# Side-chain choices in a minibinder against ferric uptake regulation protein

The target was the ferric uptake regulation protein from Acidobacteriota.

Target sequence: MSPQLAAMTGILKDRGIRLTAERRAILKGIHSCGGHFDADTLLDHFRRRGDRVSRATIYRTLGTLVEIGLLRKIEMGDRQSLYEPVEGREHHEHMICLHCGEIIEFVEPEIERLQDEVCRRSGFTPQDHTLQIYGICYACNCENVAGESGTAGAGR

Starting binder sequence: MNYSFDGVTPEQQEEMEEALNEMLYYQNRYEALVRSGEADPAEIRHYRYQYQRWRARVLLLMMLYVEN

Predicted starting complex, target first:
Amino acid sequence: MSPQLAAMTGILKDRGIRLTAERRAILKGIHSCGGHFDADTLLDHFRRRGDRVSRATIYRTLGTLVEIGLLRKIEMGDRQSLYEPVEGREHHEHMICLHCGEIIEFVEPEIERLQDEVCRRSGFTPQDHTLQIYGICYACNCENVAGESGTAGAGR
Amino acid sequence: MNYSFDGVTPEQQEEMEEALNEMLYYQNRYEALVRSGEADPAEIRHYRYQYQRWRARVLLLMMLYVEN
Repeated sequence: MSPQLAAMTGILKDRGIRLTAERRAILKGIHSCGGHFDADTLLDHFRRRGDRVSRATIYRTLGTLVEIGLLRKIEMGDRQSLYEPVEGREHHEHMICLHCGEIIEFVEPEIERLQDEVCRRSGFTPQDHTLQIYGICYACNCENVAGESGTAGAGR
Repeated sequence: MNYSFDGVTPEQQEEMEEALNEMLYYQNRYEALVRSGEADPAEIRHYRYQYQRWRARVLLLMMLYVEN
């Protein structure tokens, strides 16, 4: 066993993480969900399989996985938070529609450059960031314009 | 809390070691670029993001394969 790999256990040990069969089942369930998911989707996954993972355990495990950097948490305003894996994904940000809950992933190098410039001017060394833009998506914008210009429901 | 690698198969160990090597490559490259003082900030960000991504994979594989 590599000394470097053994040293990585320090991250888990520092957080008091127990590697239980229940946590492994949750990790495997997360993998099968793909993309963005909420805690209820994951709970439903286990209930359909006859597994008896408690809701409390799911929430606690998701929180721990965010803390150690395995998941990102996506705040959805008044909607239940979503999660996405960090592993295997390229860096990206989110635009979130407050009307329908659509998530649009994006990367904009000019935003990244400006963030670096702000940090540099403050003598700040960035190690991580999140960017979430809340608004109204194109489809919902078109629906709002149509509703303002004409009779709702009549323009089907 | 003591972690055991006793149940890890040779294939699982190889998988974890490969992920670890990628993580360390990006970490070492990131640190070298920062230390040089002449590196393009975009290049530094690229290696930082890749380090975070591979670190997550190492942790995931450890949580799946290692016992305590």

All structures and binding outcomes here were computer predictions, not measurements.

## Helix 2 and the terminal loops

Candidate 1. With R55→F + L60→F + E67→Q, predicted binding stayed about the same. Binder R55 had hydrogen-bonded to the backbone of target I68, whereas F55 lay against target I11 and R15. F60 kept target E87 and exchanged L70 for L27 and H31, while position 67 still only grazed the target. The new aromatic packing may have offset the lost contacts. The starting design remained the incumbent, the best so far, which only an improvement could replace.

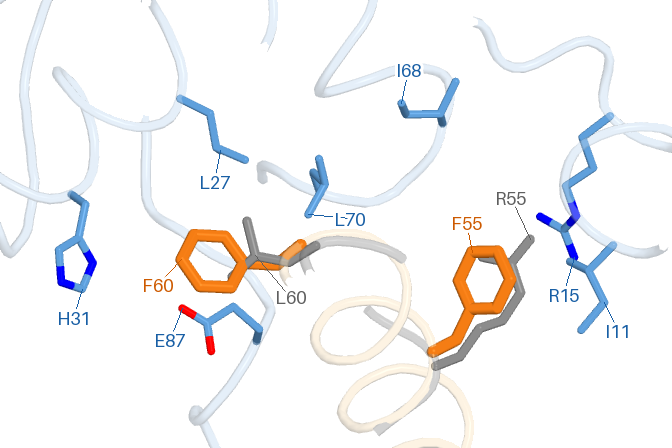
Binder L60→F + R55→F near target I11, R15, L27, H31 and E87, with old side chains gray, new ones orange and target residues blue. Throughout, dashed lines are the polar contacts of just the one model drawn; only those that persist from model to model count as bonds in the text.

Candidate 2. Y3→F + E67→D against the incumbent: equivalent in predicted binding. Binder F3 kept the ring's contacts with target T9, L12, K13 and L19 but, lacking a hydroxyl, lost the hydrogen bonds to the K13 and I17 backbone. Binder D67 gained a salt bridge to target R24. The loss and gain may have cancelled, and neither edit was kept.

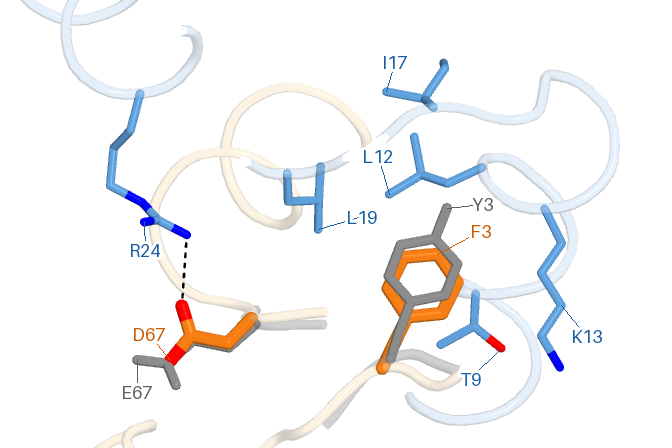
Binder Y3→F + E67→D with target T9, L12, K13, I17, L19 and R24.

Candidate 3. Compared with the incumbent, Y30→H + Q52→I + N68→D was predicted to be the stronger binder. Binder H30 lost the tyrosine's marginal contact with target P126. I52 gave up a hydrogen bond to the target's Q127 backbone and rested against D128. D68 held target L19 as the asparagine had, though it no longer touched R18. Elsewhere, binder R48 gained a salt bridge to target D116 and contact with P126. No edit could be credited alone, and all three passed into the new incumbent.

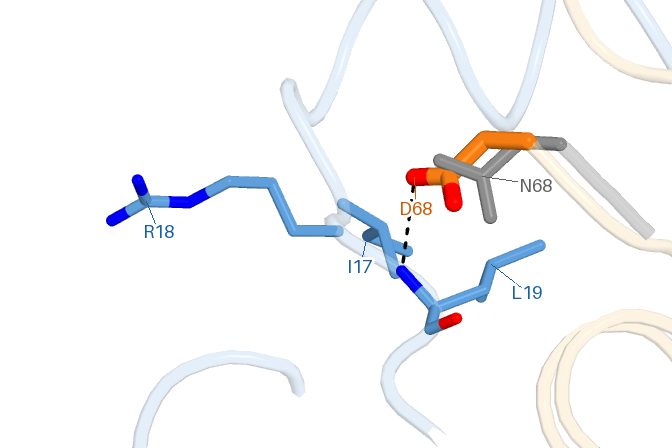
Binder N68→D beside target I17, R18 and L19.

## The polar and nonpolar ends of helix 2

Candidate 4. The mutant Y49→R + D68→N was classed as affinity-reducing in the predictions. Binder Y49 had lain against target H91, E112 and H129, hydrogen-bonding to E112. Arginine bonded to H91 and formed a salt bridge with E112 but lost H129, and the bridge from binder R48 to target D116 disappeared. N68 retained the contacts with target L19. The histidine-lined site may have suited an aromatic ring better than a flexible charged chain.

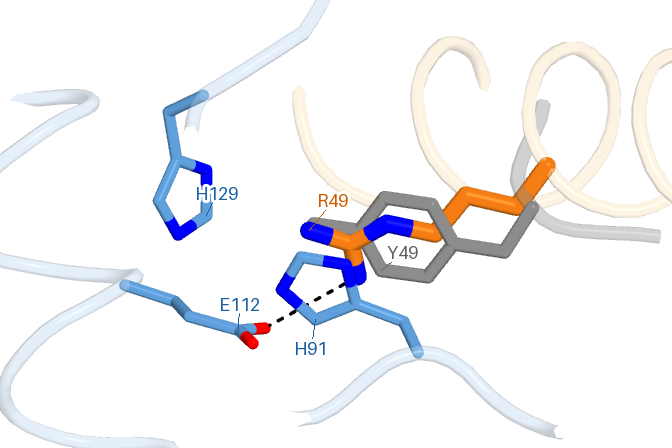
Binder Y49→R among target H91, E112 and H129.

Candidate 5. M63→H + L64→D was expected to leave the binder far less able to bind. Binder M63 had nestled among target I17, L19, L27 and L65, and L64 had leaned on target K28; both backbones hydrogen-bonded to target R24. The variant could not be placed reliably, so its contacts were unknown. Putting polar and charged groups on a hydrophobic patch plausibly cost them their contact with water for little return.

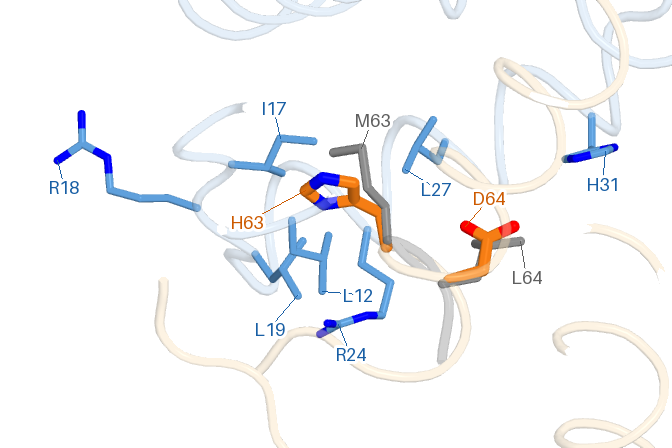
Binder M63→H + L64→D laid onto the incumbent's pose, near target I17, L19, R24 and L27.

Candidate 6. The predicted consequence of E17→D + R45→N + D68→Q was weakened binding. On helix 1, the shorter D17 lost the glutamate's hydrogen bond to target S2 and its contact with Q4. N45 replaced a salt bridge to target D116 with a hydrogen bond and no longer reached E112. Q68 touched target L19 without bonding to its backbone, and binder M1 came away from target G16, I17 and R18. Any of these scattered losses could have contributed.

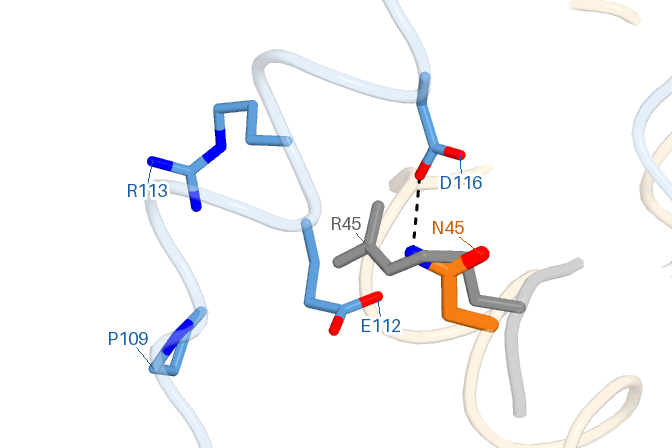
Binder R45→N facing target P109, E112, R113 and D116.

Candidate 7. If Y49→W + D68→T were made, the model suggested, binding would be essentially untouched. Binder W49 stayed against target H91 and E112, although H129 and the hydrogen bond to E112 were lost. T68 preserved both the packing and the backbone bond at target L19. This suggested that a ring at 49 mattered more than its hydroxyl, and that 68 did not require a charge. The incumbent stood.

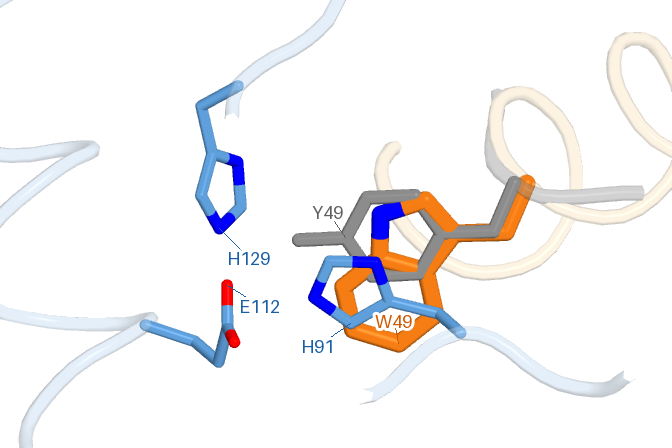
Binder Y49→W among target H91, E112 and H129.

## Around the target's N-terminal helices

Candidate 8. Y3→K + N21→W + M62→V against the incumbent: weaker, as modelled. Binder K3 lost the tyrosine's whole seat on target T9, L12, K13 and L19, along with its bond to the I17 backbone, and neighbouring binder M1 also let go. W21 found no lasting partner. V62 kept target L12 but touched T9 in place of M8. Removing the ring at 3 was a plausible cause, though the smaller side chain at 62 could have shared the blame.

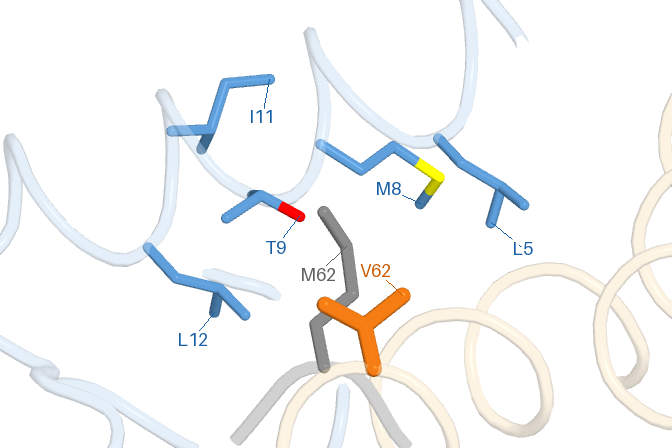
Binder M62→V against target L5, M8, T9, I11 and L12.

Candidate 9. Beside the incumbent, R57→N + V58→A + L64→V was computed to be the weaker binder. Binder R57 had formed a salt bridge with target E87, which the short, neutral asparagine hardly reached. Position 58 was peripheral before and after. V64 kept its backbone bond to target R24 and moved from K28 to L27. The missing charge pair was the likeliest explanation, but it was not tested alone.

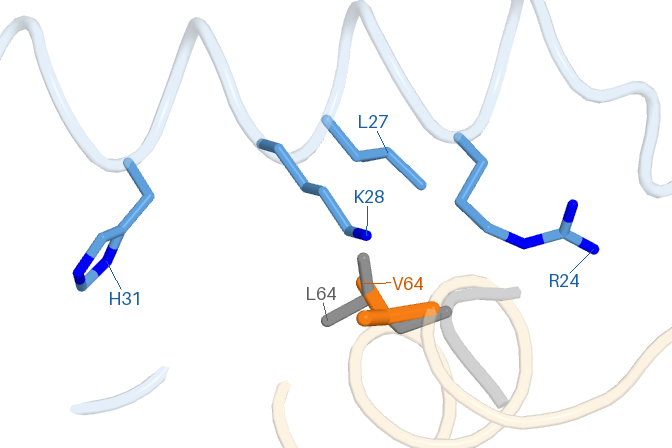
Binder L64→V near target R24, L27, K28 and H31.

Candidate 10. The predictions classed E17→D + A56→P + L64→E as strongly affinity-reducing. Binder D17 again lost target S2 and Q4. E64 lost both the contact with target K28 and the backbone bond to R24, while binder V66 left target L19. P56 touched target V86 and E87 just as alanine had, but proline lacks the amide hydrogen that a helix uses and may have strained helix 2. An acid at 64 had now accompanied two large setbacks, despite the target's nearby positive charges.

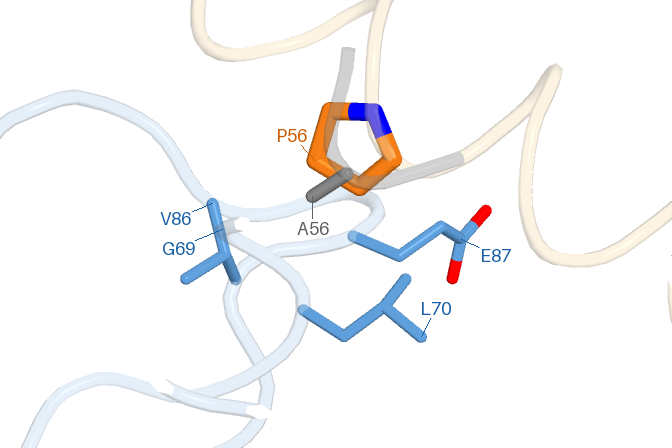
Binder A56→P beside target G69, L70, V86 and E87.

Candidate 11. M62→L + L64→K was expected to leave the binder just as able to bind. Binder L62 retained target M8 and L12 and added I11, a conservative hydrophobic exchange. K64 stopped touching target K28 but kept the backbone bond to R24, so leucine was apparently not essential there. Neither edit was carried forward.

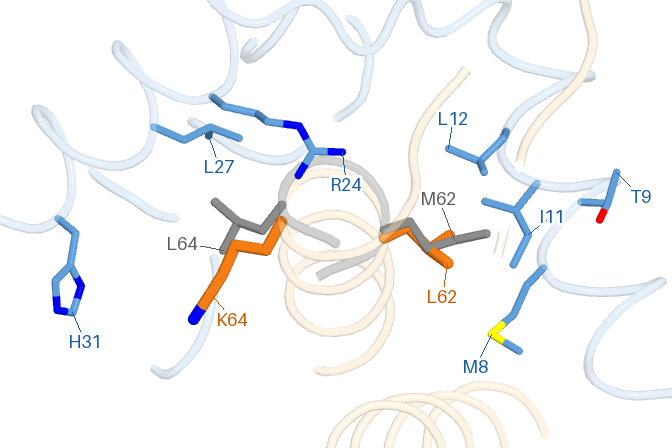
Binder M62→L + L64→K with target M8, I11, L12, R24 and L27.

## Along helix 2 and its flanking contacts

Candidate 12. The computed consequence of R48→S + Q50→G was preserved binding. Binder S48 traded the salt bridge to target D116, and packing against P126 and Q127, for a hydrogen bond to the Q127 backbone. G50 lost the bond to target E90. Meanwhile binder R45 gained a salt bridge to target E112, so neighbouring contacts may have compensated on this polar surface. The incumbent was unchanged.

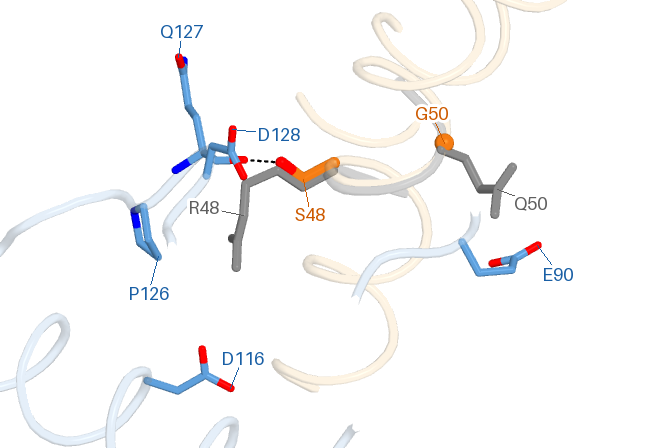
Binder R48→S + Q50→G near target E90, D116, P126, Q127 and D128.

Candidate 13. If E17→D + L59→A + E67→A were made, binding was predicted to suffer. Binder D17 once more lost its partners. L59 had touched target R15 and L70, whereas A59 touched I68 and L70, and position 67 remained marginal. The binder shifted as a whole, and its M1 left target G16, I17 and R18. Removing bulk at 59 may have let the helix resettle, though that effect could not be separated from the other edits.

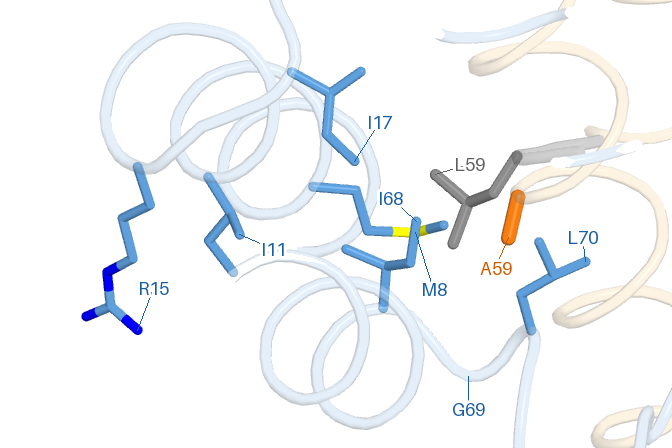
Binder L59→A among target M8, I11, R15, I68 and L70.

Candidate 14. F5→M + Y49→N + V66→Y against the incumbent: weaker in predicted binding. Binder M5 lost the phenylalanine's contact with target L5. N49 retained only target H91, giving up E112 and H129. Y66 kept its backbone bond to target R24 but no longer rested on L19. Each edit removed packing, and the result again fitted a preference for a ring at 49.

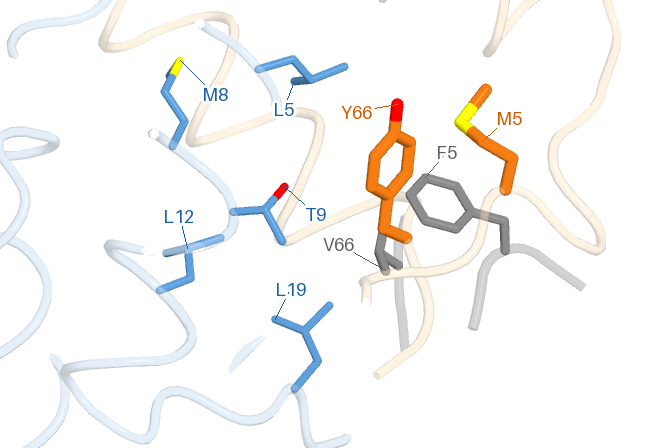
Binder V66→Y + F5→M with target L5, M8, T9, L12 and L19.

Candidate 15. Versus the incumbent, V58→A + M62→I was modelled as the stronger binder. Binder V58 had only brushed target I11, and alanine made no stable contact. I62 lay against target L5 and M8, where methionine had met M8 and L12. Elsewhere, binder L24 reached target Q4 and binder R53 bonded to the target's R89 backbone, while the bond from binder Q50 to target E90 was lost. Isoleucine may have fitted this hydrophobic face by combining valine's branching with leucine's size, but neither edit was isolated. Both entered the incumbent.

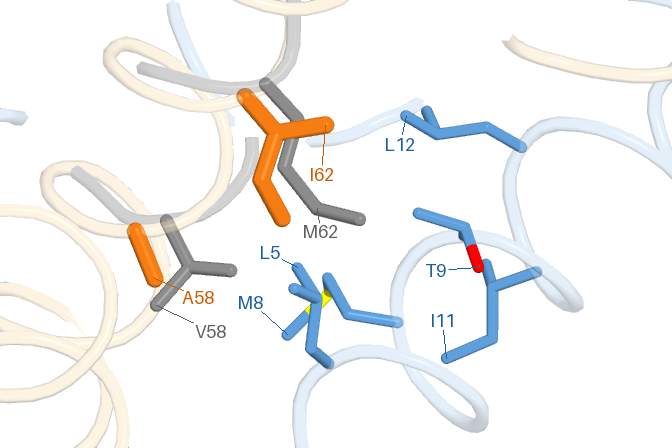
Binder M62→I + V58→A against target L5, M8, T9, I11 and L12.

Candidate 16. The mutant L60→R + M63→E + D68→M was predicted to be sharply affinity-reducing. Binder R60 added a salt bridge to target E87 and contacts with L27 and L70. However, E63 kept only target L19, losing L27 and L65. M68 lost the aspartate's bond to the target's L19 backbone and the salt bridge to R18 seen in this incumbent. As with candidate 5, a polar group in the hydrophobic site around binder position 63 was a likely cause.

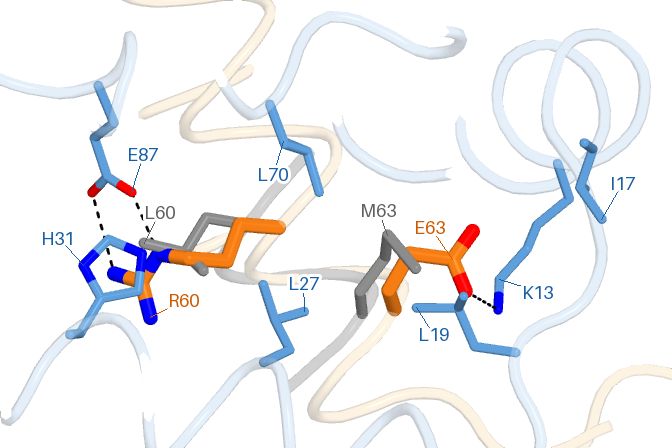
Binder M63→E + L60→R near target I17, L19, L27, L70 and E87.

## The whole interface

The best design overall was candidate 15, which carried Y30→H + Q52→I + V58→A + M62→I + N68→D. It was predicted to bind better than the start, and its interface was modelled with confidence.

Final binder sequence: MNYSFDGVTPEQQEEMEEALNEMLYYQNRHEALVRSGEADPAEIRHYRYQYIRWRARALLLIMLYVED

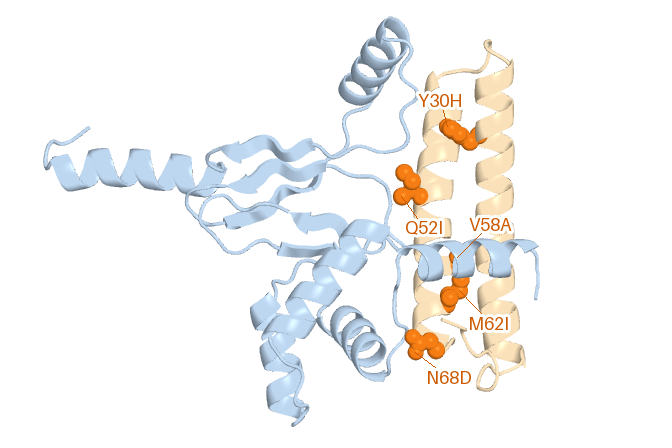
The final complex, with the target pale blue, the binder pale orange and side chains that differ from the start as orange spheres.

Because edits always came in groups, the preferences at single positions remained inferences. On the target's nonpolar face, the predictions favored substantial hydrophobic side chains: binder L59 against target M8, L12 and L70, binder I62 against L5 and M8, and binder M63 against L19, L27 and L65. They also favored aromatic rings at binder position 3, beside target L12 and K13, and at 49, beside target H91 and E112.

Around that core, the predictions favored binder arginines at 45 and 57, facing target D116 and E87, and a glutamate at 17 long enough to reach target S2. Binder position 68 suited a short polar side chain, with a hydrogen bond to the target's L19 backbone. Binder positions 48, 50, 55 and 67 appeared more forgiving.

The changes to avoid in the binder, by these predictions, were above all a polar residue at 63, an acid at 64 and proline within helix 2, followed by shortening 17, 45, 57 or 59 and removing the rings at 3 or 49. New salt bridges did not rescue candidates that gave up packing at 49 or 63.